Plant calmodulin-6 poses a problem of mixed chemistry. Its surface sets greasy methionine and phenylalanine side chains among many acidic ones, so a binder must cover nonpolar patches while leaving the nearby charges with water or a polar partner.

Target sequence: MADQLTDDQISEFKEAFSLFDKDGDGCITTKELGTVMRSLGQNPTEAELQDMINEVDADGNGTIDFPEFLNLMARKMKDTDSEEELKEAFRVFDKDQNGFISAAELRHVMTNLGEKLSDEEVDEMIREADVDGDGQINYEEFVKVMMAK

The starting binder is an 80-residue miniprotein with three helices: SKYMKQYYKFVAAMKLEVIEAEIAEGSRVAKRYLQEFKEFLRELQAEEDPEEQERIFLQLFRSFLIIIRQIEREKRRAAQ

Structure prediction before any mutation:
Amino acid sequence: MADQLTDDQISEFKEAFSLFDKDGDGCITTKELGTVMRSLGQNPTEAELQDMINEVDADGNGTIDFPEFLNLMARKMKDTDSEEELKEAFRVFDKDQNGFISAAELRHVMTNLGEKLSDEEVDEMIREADVDGDGQINYEEFVKVMMAK
Amino acid sequence: SKYMKQYYKFVAAMKLEVIEAEIAEGSRVAKRYLQEFKEFLRELQAEEDPEEQERIFLQLFRSFLIIIRQIEREKRRAAQ
């Protein structure tokens, strides 16, 4: 993972990491992870930060060394650079078990979201989404197909 | 399709329901990140540019996957 980074990227990450490694012991705190990432132009969510912390700080010691930080950044840079890979993950993630709804459920959800569509517009949406014509909508498969264009 | 924003919102609402169901089952992780997830939906509703709508939706989906992974970790710890 980290070996996919260029030398220039590694140098940039080292400089940012070093600003928060105040003792020079090669570590930053998990509390500093978000700040270091933001100094590098990243904008992780709180859920993303916690997931990263869970991965590298399984023992709960509250610190991250530079090799661990490099691995986190390499993974984050891969995810950020690859919206096509995210779209592909979306296409392969879904299991049929939770993906079917009735046309009535689609109508109900759209109404609850405050959509101002006429009954005719909702009917048109349902017809588009019901690819097989069986009255059951696999909404995630339908969105995958539409996003492929 | 002229309804792409509506389809993004529909899928997002379904993923929100998954998170809410996990809260009802007692997930503290789901409860912790619910409002952050809802913010993506609000951003999606406010956006008029189709390309930005897609970008926001993809960010929402990535957030969902991360939250689900953490919920699964939470469940494994509770099963010990």

All structures and binding effects here, however reasonable they look, are computed rather than measured. Each variant makes replacements in the incumbent, the best binder so far, and is compared with it.

## Variant 1: positions 3 and 13

With leucine in place of Tyr3 and isoleucine in place of Ala13, the binder ranks worse. Tyr3, in the N-terminal loop, lies against the target's Glu121, Glu124 and Met125 and hydrogen-bonds to Glu124, while Ala13 in helix 1 meets target Leu113. Leucine cannot make that bond and isoleucine adds bulk, but no reliable pose emerges, and either could be responsible.

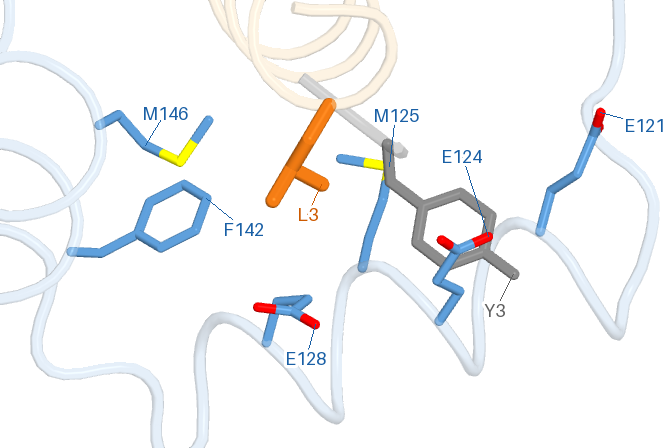
Leucine in place of Tyr3 near target Glu124 and Met125, with the old side chain gray, the new one orange and target residues blue. In every panel, a dashed line is a polar contact in that particular model; some don't hold up in repeat predictions, and the text doesn't count them.

## Variant 2: positions 33 and 69

Phenylalanine in place of Tyr33, together with glutamate in place of Arg69, reduces predicted binding. Tyr33 in helix 2 rests on target Glu46 and Ala47, and Arg69 in helix 3 forms a salt bridge with target Asp51. Charge reversal beside that aspartate is the likelier cost, though it is not tested alone and the new pose is uncertain.

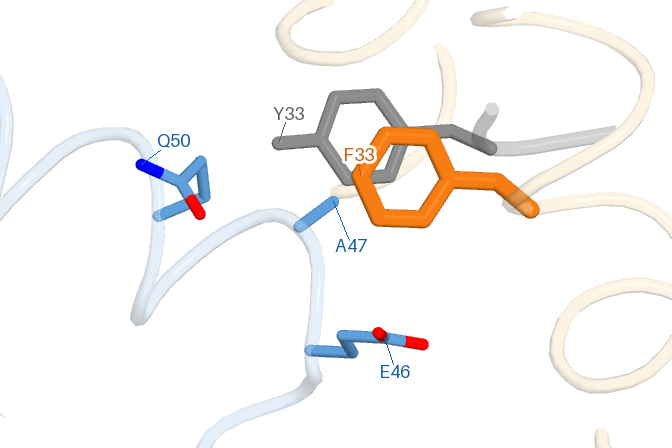
Phenylalanine in place of Tyr33, near target Glu46 and Ala47.

## Variant 3: position 8

Glutamine in place of Tyr8 leaves predicted binding essentially unchanged. This helix 1 tyrosine has no consistent partner, and glutamine only grazes target Met146, suggesting that little depends on the position. The starting design remains the incumbent.

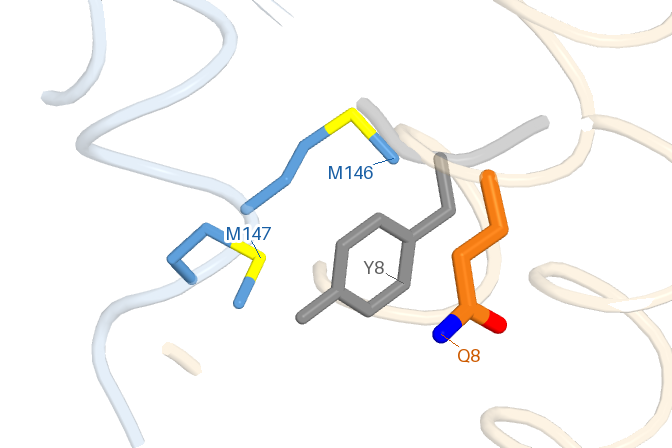
Glutamine in place of Tyr8, near target Met146 and Met147.

## Variant 4: position 4

Tryptophan in place of Met4 comes out behind in the prediction. Met4, in helix 1, lies against target Met146. A rigid double ring may not fit where a flexible chain does, although there is no dependable pose to confirm this.

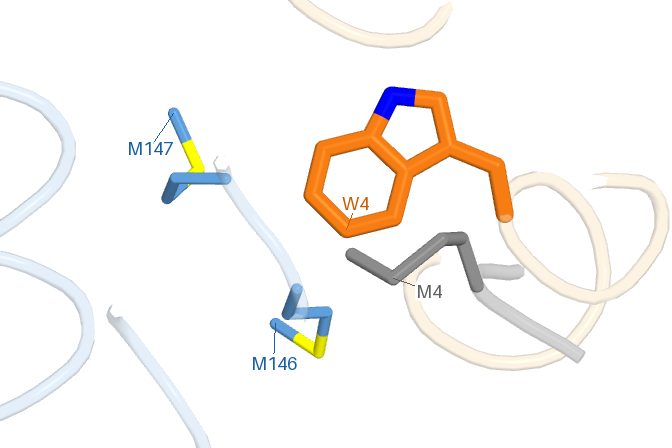
Tryptophan in place of Met4, near target Met146 and Met147.

## Variant 5: positions 15 and 66

Tryptophan in place of Lys15 and arginine in place of Ile66 together rank about level with the incumbent, and neither is kept. In helix 1, lysine only brushes the target, whereas tryptophan contacts target Phe93 and Ala89 and hydrogen-bonds to the latter's backbone. In helix 3, arginine gives up isoleucine's contacts with target Ala47, Glu48 and Asp51. The binder shifts, and gains may offset losses.

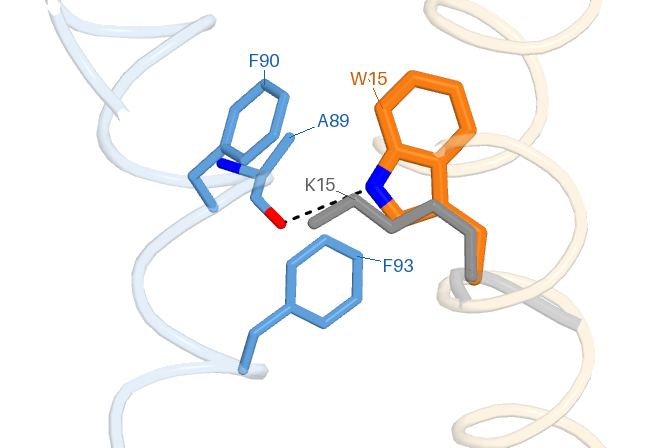
Tryptophan in place of Lys15 near target Ala89 and Phe93, with the old binder laid onto the new pose.

## Variant 6: positions 7 and 8

Predicted binding is reduced by leucine in place of Tyr7 combined with tryptophan in place of Tyr8. From helix 1, Tyr7 sits among target Met125, Phe142 and Met146 and hydrogen-bonds to Glu128 and the Met125 backbone. Losing both ring and hydroxyl probably matters more than altering its uncommitted neighbor, but the effects are not separated and the variant cannot be placed reliably.

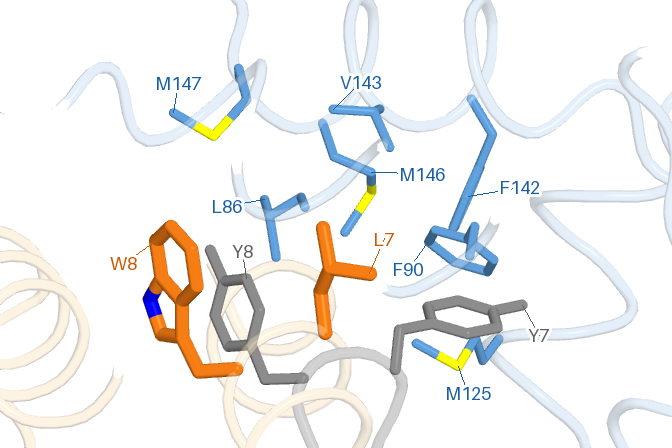
Leucine in place of Tyr7 and tryptophan in place of Tyr8, near target Met125, Phe142 and Met146.

## Variant 7: positions 9 and 40

A binder with isoleucine in place of Lys9 and leucine in place of Phe40 ranks worse. Lys9 in helix 1 touches target Leu113 and pairs with Glu115, while Phe40 in helix 2 covers target Thr45. The new contacts are uncertain, and either the missing charge or the missing ring could explain the result.

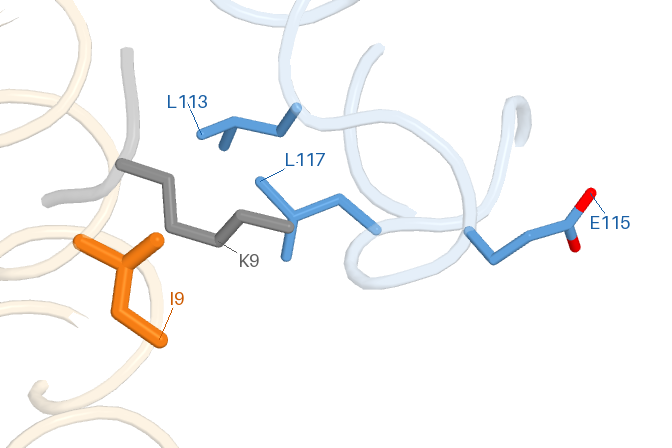
Isoleucine in place of Lys9, near target Leu113 and Glu115.

## Variant 8: position 62

Phenylalanine in place of Arg62 reduces predicted binding. This helix 3 arginine leans on target Leu86 and hydrogen-bonds to the backbone of target Asp79. Phenylalanine has no side-chain donor for that bond, a possible cause that the unsettled pose leaves open.

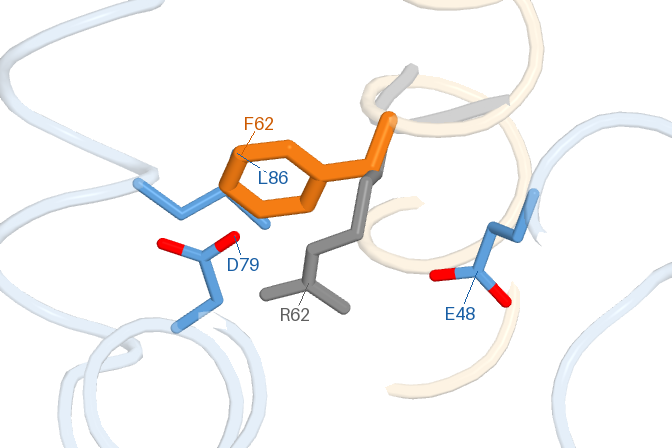
Phenylalanine in place of Arg62 near target Asp79 and Leu86, with the variant laid onto the earlier pose.

## Variant 9: position 66

Serine in place of Ile66 ranks better, giving a new incumbent. Serine meets the same target residues, Ala47, Glu48 and Asp51, and a small polar group plausibly suits this acidic patch better than a branched hydrocarbon. The binder also shifts, bringing its Phe10 and Met14 onto target Phe93 and breaking the salt bridge from its Glu54 to target Lys87, so the benefit need not be local.

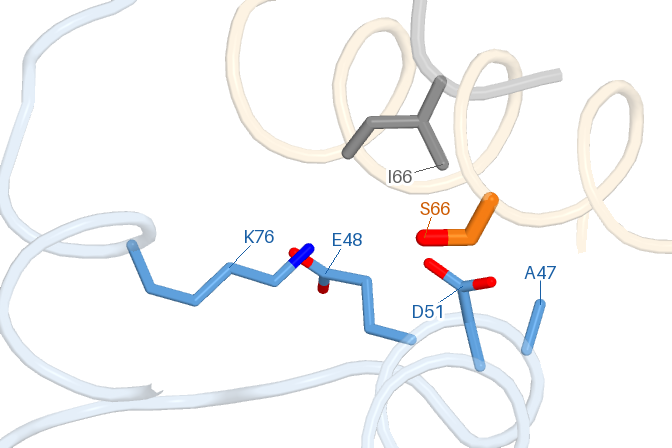
Serine in place of Ile66, near target Ala47, Glu48 and Asp51.

## Variant 10: position 13

Glycine in place of Ala13 comes out ahead in the prediction and is carried forward with Ser66. Alanine rests on target Leu113, whereas glycine scarcely reaches it or Val109. Glycine usually destabilizes a helix, but removing the methyl group may let helix 1 settle differently. Binder Phe10 gains target Phe142, and binder Glu17 hydrogen-bonds to target His108 and Asn112, though the newly made Phe93 contacts lapse.

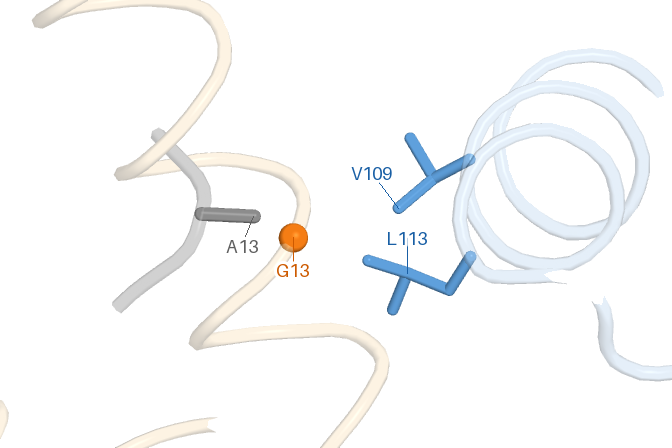
Glycine in place of Ala13, near target Val109 and Leu113.

## Variant 11: position 13

With methionine in place of Gly13, the design ranks worse. Contact with target Leu113 returns, but binder Phe10 and Val11 both lose target Phe142. A side chain here seems to hold its neighbors away from that ring, which also fits glycine's advantage over alanine.

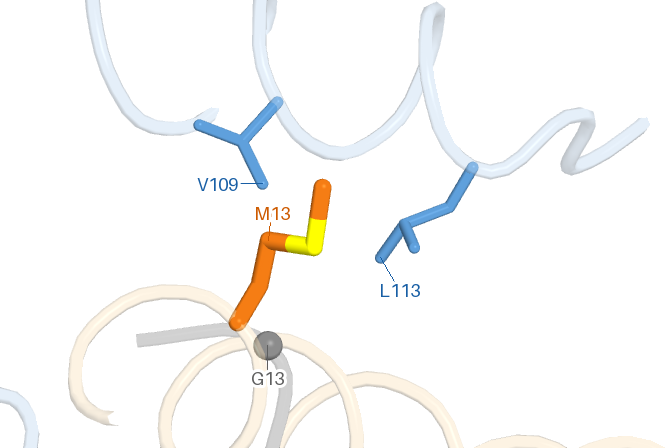
Methionine in place of Gly13, near target Val109 and Leu113.

## Variant 12: position 2

Asparagine in place of Lys2 sharply reduces predicted binding. The loop lysine forms a salt bridge with target Glu124, while the shorter, neutral asparagine finds no lasting partner. Binder Ser1 and Tyr7 also lose their hydrogen bonds to target Glu128, suggesting that the charge pair steadies a wider polar network.

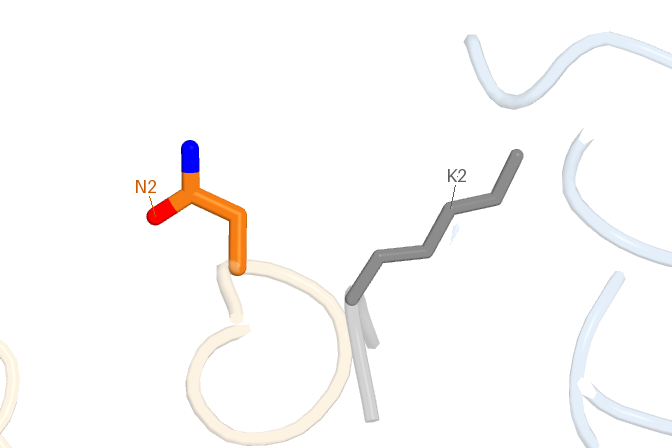
Asparagine in place of Lys2, with the old binder laid onto the new pose and no target residue close enough to draw.

## Variant 13: position 11

Tryptophan in place of Val11 ranks about the same, so valine stays. Both reach from helix 1 to target Phe90, Phe142 and Met146, and tryptophan adds a hydrogen bond to target Tyr139. There appears to be room for the ring, and the contacts do not explain why it brings no advantage.

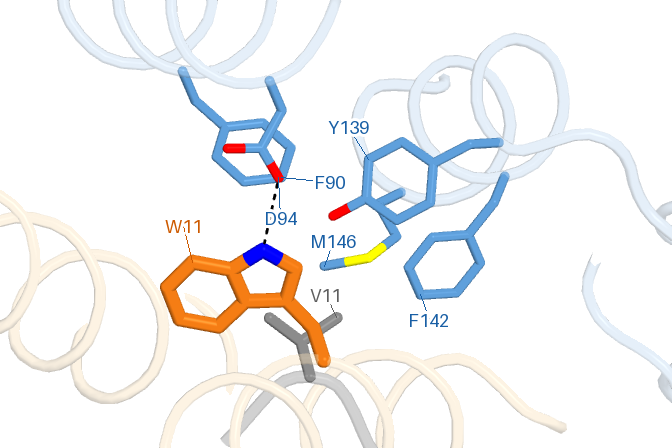
Tryptophan in place of Val11, near target Phe90, Tyr139 and Phe142.

## Variant 14: position 3

Glutamate in place of Tyr3 falls far behind in the prediction. It removes the ring that lies on target Met125 and would put a negative charge beside target Glu121 and Glu124. No trustworthy pose results, but losing tyrosine's contacts could explain both this and the leucine variant, with repulsion adding to the cost here.

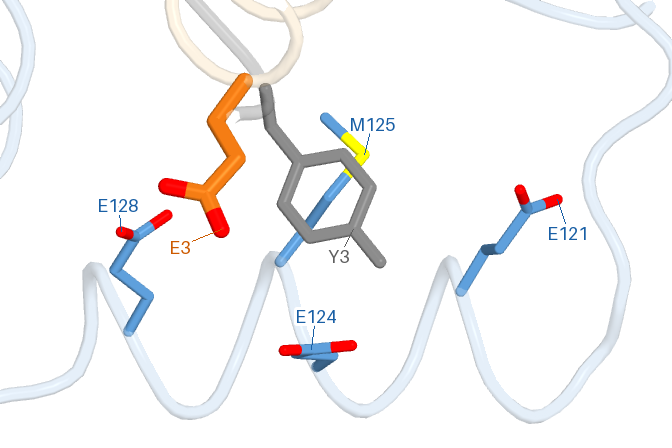
Glutamate in place of Tyr3 near target Glu121, Glu124 and Met125, with the variant laid onto the earlier pose.

## Variant 15: positions 15 and 61

Methionine in place of Lys15, with leucine in place of Phe61, greatly improves predicted binding, and both enter the incumbent. Methionine settles against target Phe93, which lysine only skims, and binder Val11, Met14 and Val18 join it there. In helix 3, leucine keeps contact with target Leu86 while exchanging Ala89 for Glu85. Fuller nonpolar cover of Phe93 is a reasonable explanation, but neither replacement can be credited alone. Tryptophan at position 15 also reaches that ring in variant 5, without a net gain.

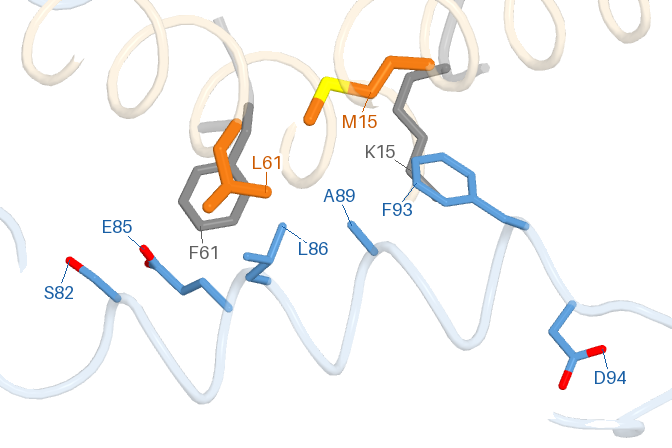
Leucine in place of Phe61 and methionine in place of Lys15, near target Glu85, Leu86 and Phe93.

## Variant 16: positions 57 and 63

The pairing of methionine in place of Phe57 and glutamate in place of Ser63, both in helix 3, ranks worse. Phe57 contacts target Leu86 and Met146, whereas methionine keeps only a glancing touch on Met146. Glutamate hydrogen-bonds to target Thr45, where serine simply rests. Lost packing may outweigh that bond, or the added charge may be unwelcome on an acidic target.

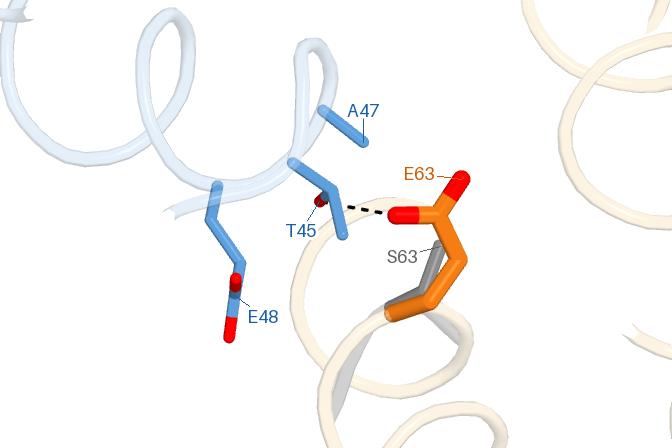
Glutamate in place of Ser63, near target Thr45, Ala47 and Glu48.

## What this target wants

The best design overall is variant 15, which ranks far better than the start and carries Gly13, Met15, Leu61 and Ser66: SKYMKQYYKFVAGMMLEVIEAEIAEGSRVAKRYLQEFKEFLRELQAEEDPEEQERIFLQLLRSFLSIIRQIEREKRRAAQ

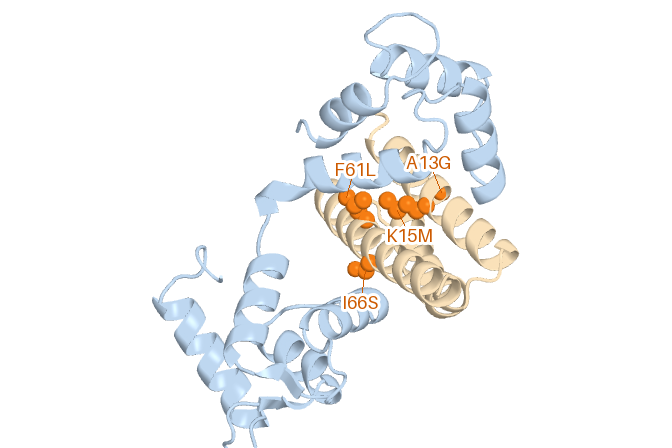
The whole final complex, with the target pale blue, the binder pale orange and side chains that differ from the start as orange spheres.

The predictions favor a nonpolar face on helix 1, where Met4, Tyr7, Phe10, Val11, Met14, Met15 and Val18 together cover the target's Phe90, Phe93, Val109, Met125, Phe142 and Met146. They prefer glycine at binder position 13, and methionine at 15 together with leucine at 61. Binder Phe57 and Phe64 extend the modelled packing from helix 3.

At the acidic margins, the predictions favor a positive charge at binder position 2 for target Glu124, and a small polar residue at 66. Tyrosines at 3 and 7 offer both packing and hydrogen bonds to glutamates. Binder Arg62 looks worth keeping, as do Lys9 and Arg69, although those two, like Tyr7 and Phe57, are tested only in paired replacements.

The changes to avoid, by these predictions, are removing the N-terminal salt bridge, pointing a carboxylate at the target's acids, and adding bulk at binder positions 4 or 13.